Researcher: Let's begin with a tryptophan. It sits in a strand of the target, UPF0102 protein KBB85_00630 from the Patescibacteria group, at the site where an antibody Fv is modelled to bind. Here are the sequences, numbered sequentially along each chain.

Target: MKSGSQKPKNKPKDRRRIEAGRLGEEEAAAFLITQGFRVVAKNWRCRLGEIDLIIKKDQEIRFVEVKFRKTHSFGYPEASVTRKKLSHLQAAAEIWLRQQLIIPPRYQFDVVAISLLTPQTPLQIEWIQGV

Starting binder, heavy then light chain: VH: QVQLQQWGAGLLKPSETLSLTCGVYGESVSNHAWSWVRQPPGKRLEWIGEIIPGASTNYHPSLKSRVTISLDMSKNQFSLNLTSVTAADTAVYFCARLYLYPRGVLDPWGQGTLVTVSS VL: DIQMTQSPSFVSASVGDRVTITCRASQGISKYLAWYQQKPGKAPKLVIYAASNLHSGVPSRFSGSGSGTEFTLTISSLQPEDFATYYCQHRNSYISFGQGTKLEIK

Modelled complex:
Amino acid sequence: MKSGSQKPKNKPKDRRRIEAGRLGEEEAAAFLITQGFRVVAKNWRCRLGEIDLIIKKDQEIRFVEVKFRKTHSFGYPEASVTRKKLSHLQAAAEIWLRQQLIIPPRYQFDVVAISLLTPQTPLQIEWIQGV
Amino acid sequence: QVQLQQWGAGLLKPSETLSLTCGVYGESVSNHAWSWVRQPPGKRLEWIGEIIPGASTNYHPSLKSRVTISLDMSKNQFSLNLTSVTAADTAVYFCARLYLYPRGVLDPWGQGTLVTVSS
Amino acid sequence: DIQMTQSPSFVSASVGDRVTITCRASQGISKYLAWYQQKPGKAPKLVIYAASNLHSGVPSRFSGSGSGTEFTLTISSLQPEDFATYYCQHRNSYISFGQGTKLEIK
Repeated sequence: MKSGSQKPKNKPKDRRRIEAGRLGEEEAAAFLITQGFRVVAKNWRCRLGEIDLIIKKDQEIRFVEVKFRKTHSFGYPEASVTRKKLSHLQAAAEIWLRQQLIIPPRYQFDVVAISLLTPQTPLQIEWIQGV
Repeated sequence: QVQLQQWGAGLLKPSETLSLTCGVYGESVSNHAWSWVRQPPGKRLEWIGEIIPGASTNYHPSLKSRVTISLDMSKNQFSLNLTSVTAADTAVYFCARLYLYPRGVLDPWGQGTLVTVSS
Repeated sequence: DIQMTQSPSFVSASVGDRVTITCRASQGISKYLAWYQQKPGKAPKLVIYAASNLHSGVPSRFSGSGSGTEFTLTISSLQPEDFATYYCQHRNSYISFGQGTKLEIK
């Protein structure tokens, strides 16, 4: 969905959205690093889906969906992930877990929503832990 | 399983740039972290650096000013460039896949490339 | 960063012997130590990870133990193919290897 539902066949016209999505993922990673996490993987893909960020802190793993928003609505449903999306995330996460040398004893799914209201406004970040 | 094969020029003159490539087979290069390690003749293994696709690189401080590790997604490869080489850079160079969780281990490794810097 | 020191630097042993190699970290690293085996002219191979977990395909005569700053690799009954150099490894800010322990046939 990160751009692309209206895969309007005009992907060049969506260049700013794509660049903003890329920027959003970079900012989400940077934010989570300030929270004491380290990145394990970015845009990790398998046959069942994609995970935007996989991060660790101690023995804990977080599977993170990053959402880029042009709206100002933090804390509303649009910042959350749908049940269908969560199901795909869980399926991809299980594959990632089976590929590890040690199965993490704790993991969960998080959402980070990034909003840019104007060029002069600082990025606004909402971190929903445990979806 | 994943296999790593490496190539690049093995004989260099001082001040040249070392350039090695590691091909990744059996898995996408974008799905793991990757590392370069070297071993001077008769000496211990020496970590050079690592790259997390799309995210970051991390280099040993003693080499940071001369090292670049890069990815090529279209060819499923990653590479090492080390500028301004001297005789001290003579070593066998290995690429390796890096498991970052929980703390980091290397498996598998490429076959190794001996790089000799002549006088 | 964290320094890894191995002892002894070399071991001379016979087939069938029990061999123990030690690795010491300059700071506590919990259990996060790996052991590698390297034969001449070859790349290292992972033997043990997280101090005591045997990597897939490694014979059960290999075992690892330790936590904190002191770690050991034990080969319970040495085989001809076990003569190699062994390295311990930890990753903190950077990956650090021990200087190696060369295991030679007596």

What holds that tryptophan?

Modeller: H:Asn31, in CDR-H1. It rests against the target's Trp44, bonds to it through its own backbone, and reaches the backbone of Arg45 with its side chain. Nearby, the target offers a strand from Arg38 to Lys42, then Lys56, and a greasy loop around Leu101, Ile102 and Pro104. The site is therefore part basic, part hydrophobic. I'll prefix binder residues with H: or L: and leave target residues bare. All of this, structures and verdicts on binding alike, is computer prediction; no assay stands behind it.

Researcher: The first variant is H:G54S + H:Y99F + H:L100G. In the incumbent, H:Gly54 in CDR-H2 makes a backbone hydrogen bond to Lys42. In CDR-H3, H:Tyr99 lies against Leu101, while H:Leu100 covers Val40 and makes a backbone hydrogen bond to Lys56. What happens to binding of the target when the binder carries all three?

Modeller: Binding probably deteriorates, by a large margin, so the incumbent stays. The model can't place the changed residues reliably. A likely contributor is glycine at H:100, which has no side chain to cover Val40, but nothing separates the three changes.

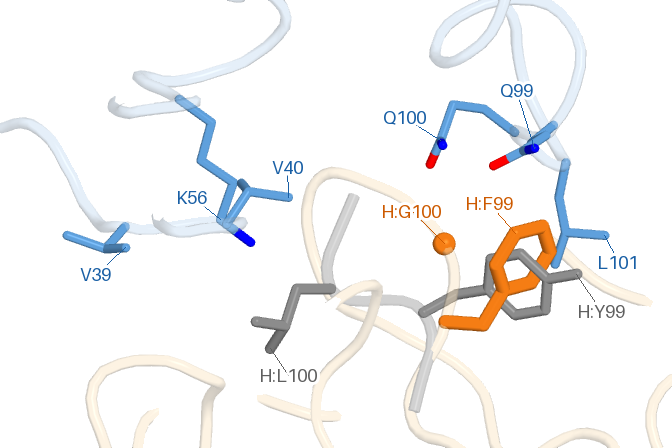
Close-up of H:Y99F + H:L100G laid onto the earlier design's pose, old side chains gray, new ones orange and target residues blue, including Val40, Lys56 and Leu101. Each close-up shows one of several predicted models, with close polar atoms joined by dashes; the text counts only contacts that most of the models share.

Researcher: Next, H:Y99R + L:Y32F on the same incumbent. H:Tyr99 sits on Leu101; L:Tyr32, in CDR-L1, only grazes Gln59. How would you classify the effect on predicted affinity: enhancing, neutral or detrimental?

Modeller: Detrimental, and strongly so. The incumbent stays, and again no trustworthy placement comes out. Arginine probably suits Leu101 poorly, since it puts a charge where an aromatic ring met a hydrophobic side chain. The light-chain change could also contribute.

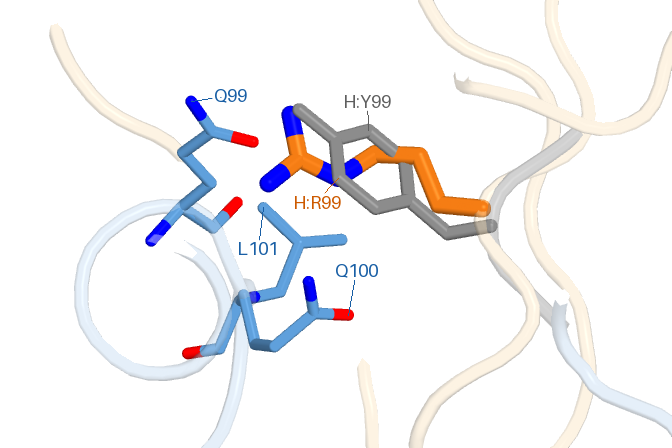
Close-up of H:Y99R laid onto the earlier design's pose, with target residues Gln99, Gln100 and Leu101.

Researcher: Then H:G54D + L:Y49V. H:Gly54 still has its backbone bond to Lys42. L:Tyr49, a framework residue, touches Leu101 and Ile102, and its side chain bonds to the backbone of Leu101. Does the pair strengthen or weaken the complex?

Modeller: Strengthens it, by prediction, and this variant becomes the incumbent. H:Asp54 keeps the backbone bond and now also lies against Lys42. L:Val49 gives up the hydrogen bond but still covers Leu101 and Ile102, and L:Asn53 newly touches Ile102. An acid beside a lysine is a plausible source of the gain, though the two changes aren't separated.

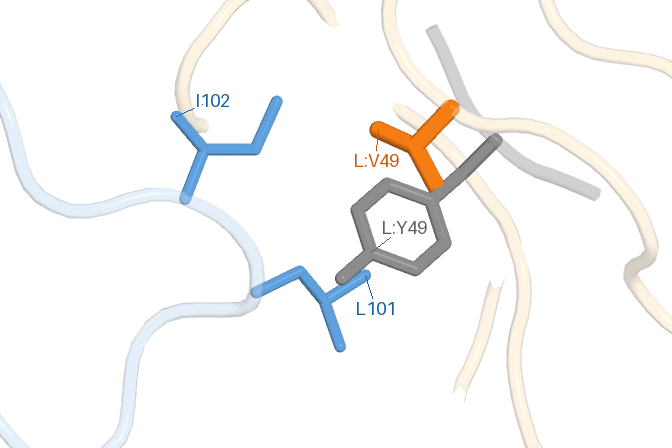
Close-up of L:Y49V with target residues Leu101 and Ile102.

Researcher: On that new incumbent, H:I52M + H:L100V + L:V49L. H:Ile52, in CDR-H2, brushes Val39, Val40 and Ala41. H:Leu100 covers Val40 and bonds to Lys56 through its backbone. L:Val49 covers Leu101 and Ile102. What's this likely to do to binding?

Modeller: Likely diminish it, and heavily. The incumbent stands. All three replacements are hydrophobic, so lost greasiness can't be the explanation. Side-chain size may matter, but with no dependable placement the contacts don't settle it.

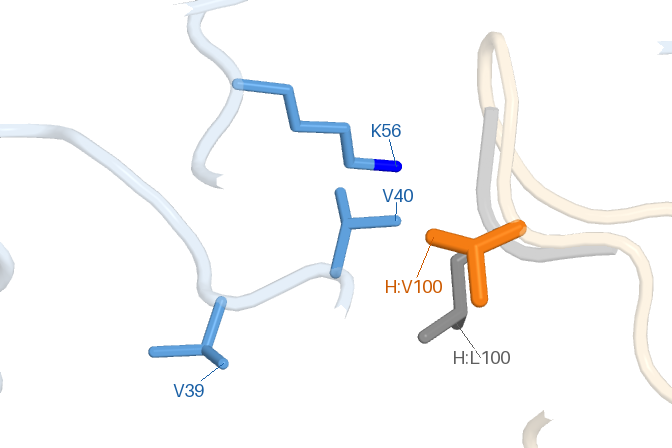
Close-up of H:L100V laid onto the earlier design's pose, with target residues Val39, Val40 and Lys56.

Researcher: Give me a call on H:N31V + H:I52K + L:A50L: keep, cut or indifferent? H:Asn31 lies on Trp44 and its side chain bonds to the backbone of Arg45. H:Ile52 brushes Val39, Val40 and Ala41, and L:Ala50, in CDR-L2, just reaches Ile102.

Modeller: Cut; predicted binding is far worse, and the incumbent is unchanged. The new side chains have no reliable position. Valine can't make the side-chain hydrogen bond that asparagine made, which may be part of the loss. The other two changes remain suspects.

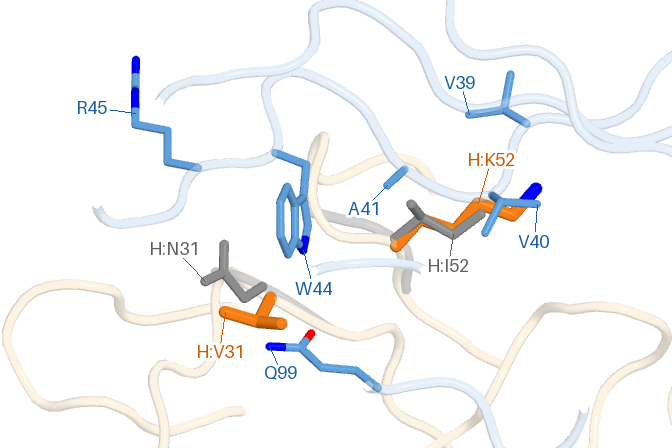
Close-up of H:N31V + H:I52K laid onto the earlier design's pose, with target residues including Val40, Trp44 and Arg45.

Researcher: What happens to binding when the binder carries H:Y99Q + H:R103F? H:Tyr99 covers Leu101. H:Arg103 sits near the like charges of Arg38 and Lys56, but forms a salt bridge with Asp58.

Modeller: It probably deteriorates, again by a lot, so the incumbent holds. The interface isn't modelled with any certainty. Phenylalanine carries no charge to pair with Asp58, and that may outweigh the relief from like charges. Glutamine at H:99 could equally be to blame.

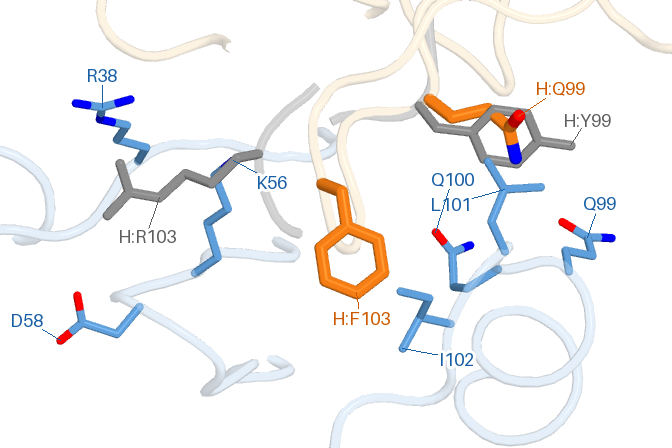
Close-up of H:R103F + H:Y99Q laid onto the earlier design's pose, with target residues including Arg38, Lys56, Asp58 and Leu101.

Researcher: Classify H:D54G + H:Y101N + H:P102A: enhancing, neutral or detrimental? H:Asp54 lies against Lys42 and bonds to it through its backbone. H:Tyr101 covers Gln59, Ile61 and Pro104, with a side-chain bond to the backbone of Gln59. H:Pro102 touches Ile102 and makes a backbone bond to Lys56.

Modeller: Detrimental, with a large predicted loss; the incumbent stays. None of the three new residues can be placed with assurance. Asparagine is much smaller than tyrosine and has no ring, so it probably covers less of that surface. Still, three changes share the blame.

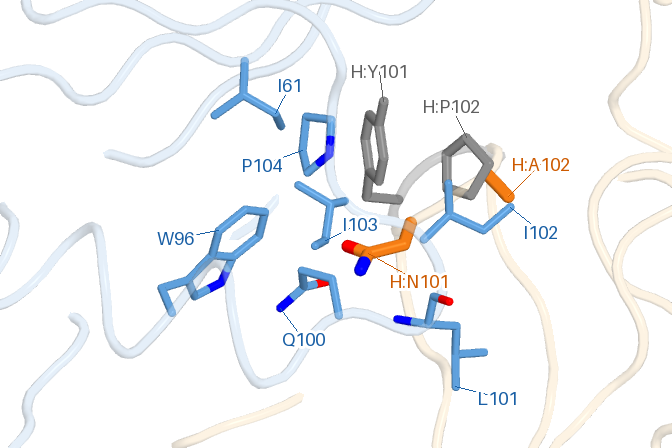
Close-up of H:Y101N + H:P102A laid onto the earlier design's pose, with target residues including Ile61, Ile102 and Pro104.

Researcher: Does H:I52K + H:P53F strengthen or weaken the complex? H:Ile52 brushes Val39, Val40 and Ala41, and H:Pro53 makes slight contact with Lys42.

Modeller: Weakens it, severely, in the prediction. The incumbent is kept. Lysine at H:52 has now failed in two different combinations. A positive charge close to a strand that already holds Arg38 and Lys42 is a reasonable suspect, but phenylalanine at H:53 isn't cleared.

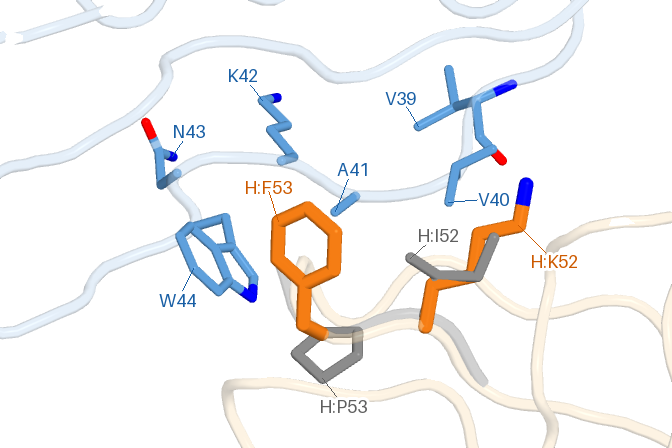
Close-up of H:P53F + H:I52K laid onto the earlier design's pose, with target residues including Val40, Ala41 and Lys42.

Researcher: What's H:P53V + H:Y101N likely to do? H:Pro53 has that slight contact with Lys42; H:Tyr101 covers Gln59, Ile61 and Pro104 and holds the backbone of Gln59 with its side chain.

Modeller: Likely diminish binding, by a wide margin, leaving the incumbent in place. Asparagine at H:101 has now failed with two sets of partners, which fits a need for the larger aromatic side chain. It has never been tried alone, and the new contacts are too uncertain to read.

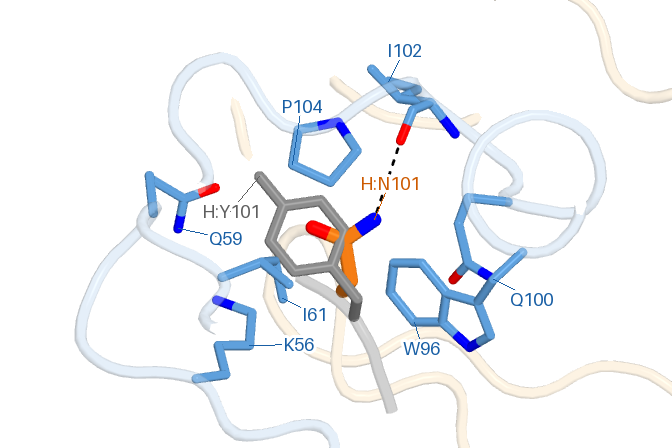
Close-up of H:Y101N with target residues including Gln59, Ile61 and Pro104.

Researcher: Keep, cut or indifferent on H:L100F + L:N53I? H:Leu100 covers Val40 and makes its backbone bond to Lys56; L:Asn53, in CDR-L2, touches Ile102.

Modeller: Cut; binding is predicted to worsen greatly, and the incumbent survives. Phenylalanine is bulkier than leucine, and glycine and valine, both smaller, failed here too, so size may be critical at H:100. Isoleucine looks compatible with Ile102 on paper, and the contacts don't show whether it does harm.

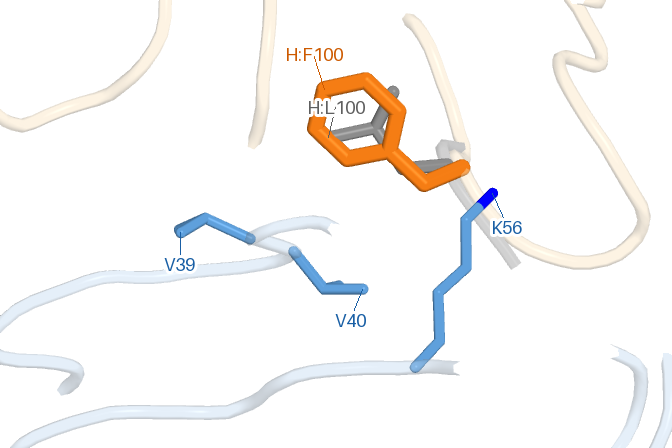
Close-up of H:L100F laid onto the earlier design's pose, with target residues Val39, Val40 and Lys56.

Researcher: What happens to binding with H:S28R + L:R91E? H:Ser28, in CDR-H1, has no steady contact with the target. L:Arg91, in CDR-L3, sits near Arg38 and Lys56, all positively charged.

Modeller: Binding probably improves, and this variant is the new incumbent. L:Glu91 forms a salt bridge with Arg38, so a likely repulsion becomes an attraction. H:Arg28 still finds no lasting partner, and H:Asn31 loses its packing against Trp44. The charge reversal is the likelier source of the gain, though the changes came together.

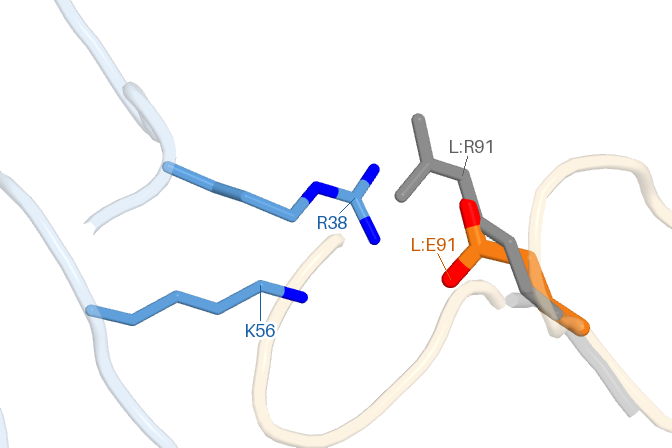
Close-up of L:R91E with target residues Arg38 and Lys56.

Researcher: On that incumbent, classify L:Y32H + L:N53E. L:Tyr32 now hydrogen-bonds to Gln59, and L:Asn53 touches Ile102.

Modeller: Detrimental, and the predicted drop is large; the incumbent remains. Neither new residue settles convincingly. Glutamate would set a charge against hydrophobic Ile102, a plausible penalty, but histidine at L:32 may matter as well.

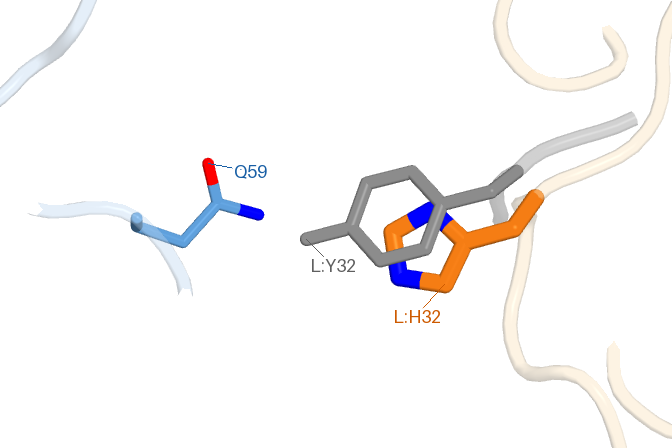
Close-up of L:Y32H with target residue Gln59.

Researcher: Does H:D54W + H:A55E strengthen or weaken the complex? H:Asp54 now has a salt bridge with Arg22, a hydrogen bond to Asn43, and both packing and a backbone bond to Lys42. H:Ala55 also lies on Lys42.

Modeller: Strengthens it, by prediction, so it takes over as the incumbent. H:Trp54 spreads over Val39, Val40, Ala41 and Lys42, and its side chain bonds to the backbone of Val39. H:Glu55 forms a salt bridge with Arg38. H:Asn31 packs on Trp44 again but loses its backbone bond there, H:Arg28 meets Arg45, and H:Tyr101 reaches Lys56. The broad hydrophobic ring may compensate for the lost acid contacts; its share and that of H:Glu55 can't be split.

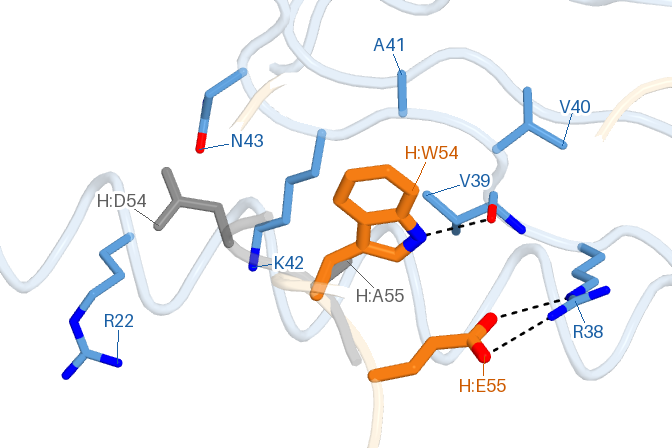
Close-up of H:D54W + H:A55E with target residues including Arg22, Arg38, Val39 and Lys42.

Researcher: And H:I52T + H:W54D + H:Y99F: what's that likely to do? H:Ile52 now just brushes Arg38, H:Trp54 covers Val39 through Lys42 and bonds to the backbone of Val39, and H:Tyr99 lies on Leu101.

Modeller: Likely enhance binding, and it becomes the incumbent. The whole pose shifts. H:Asp54 now meets Ile33 and Val39, H:Thr52 grazes Arg38 and Val39, and H:Phe99 still covers Leu101. H:Ser30 gains packing and hydrogen bonds to Lys42, through both backbone and side chain. Against that, H:Asn31 loses its bond to Arg45, H:Glu55 its salt bridge with Arg38, and H:Leu100 its backbone bond to Lys56. The contacts don't explain the net gain clearly; the shift may matter more than any one swap.

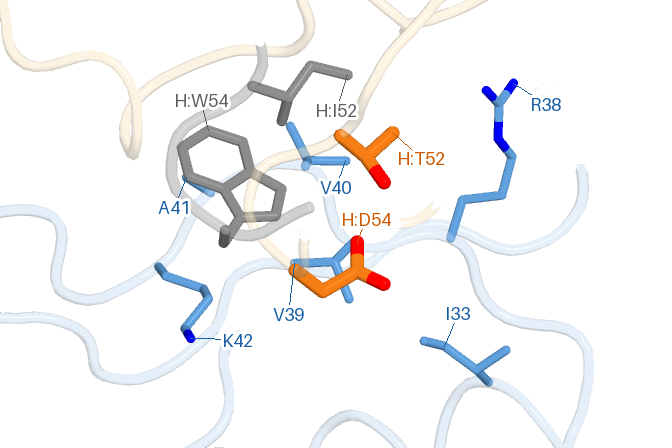
Close-up of H:W54D + H:I52T with target residues including Ile33, Arg38, Val39 and Lys42.

Researcher: So which design finishes on top?

Modeller: That last one, with a predicted improvement over the start that is large. It carries H:S28R + H:I52T + H:G54D + H:A55E + H:Y99F + L:Y49V + L:R91E.

Final binder, heavy then light chain: VH: QVQLQQWGAGLLKPSETLSLTCGVYGERVSNHAWSWVRQPPGKRLEWIGEITPDESTNYHPSLKSRVTISLDMSKNQFSLNLTSVTAADTAVYFCARLFLYPRGVLDPWGQGTLVTVSS VL: DIQMTQSPSFVSASVGDRVTITCRASQGISKYLAWYQQKPGKAPKLVIVAASNLHSGVPSRFSGSGSGTEFTLTISSLQPEDFATYYCQHENSYISFGQGTKLEIK

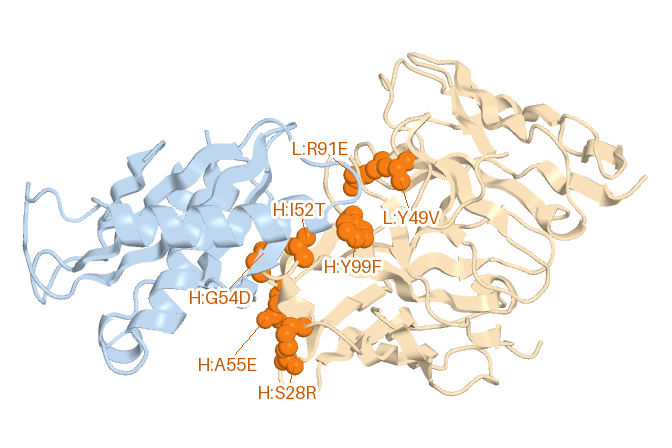
The whole final complex, target pale blue and binder pale orange, with side chains that differ from the start shown as orange spheres.

Researcher: What does this target want from a binder?

Modeller: The predictions favor hydrophobic cover on the loop and acids facing the basic strand. For Leu101, they favor an aromatic ring at H:99: phenylalanine keeps the contact in the final design, although it also appeared in a failed combination, while arginine and glutamine appeared only in failures. H:Tyr101 covers Lys56 through Pro104, and asparagine is best avoided there. H:Leu100 on Val40 seems worth keeping, since glycine, valine and phenylalanine all failed, each in company.

Researcher: And the charges?

Modeller: Arg38 favors an acid: L:Glu91 and H:Glu50 both pair with it in the final model. Avoid arginine at L:91, and probably lysine at H:52, where threonine is tolerated. H:54 is more permissive, with aspartate and tryptophan both appearing in improved variants.

Researcher: The rest?

Modeller: Keep H:Asn31 by Trp44 and H:Pro53 along the strand. On the light chain, a modest valine at L:49 works, with L:Ala50 and L:Asn53 beside Ile102. Their replacements failed only in combinations, so hold those last preferences loosely.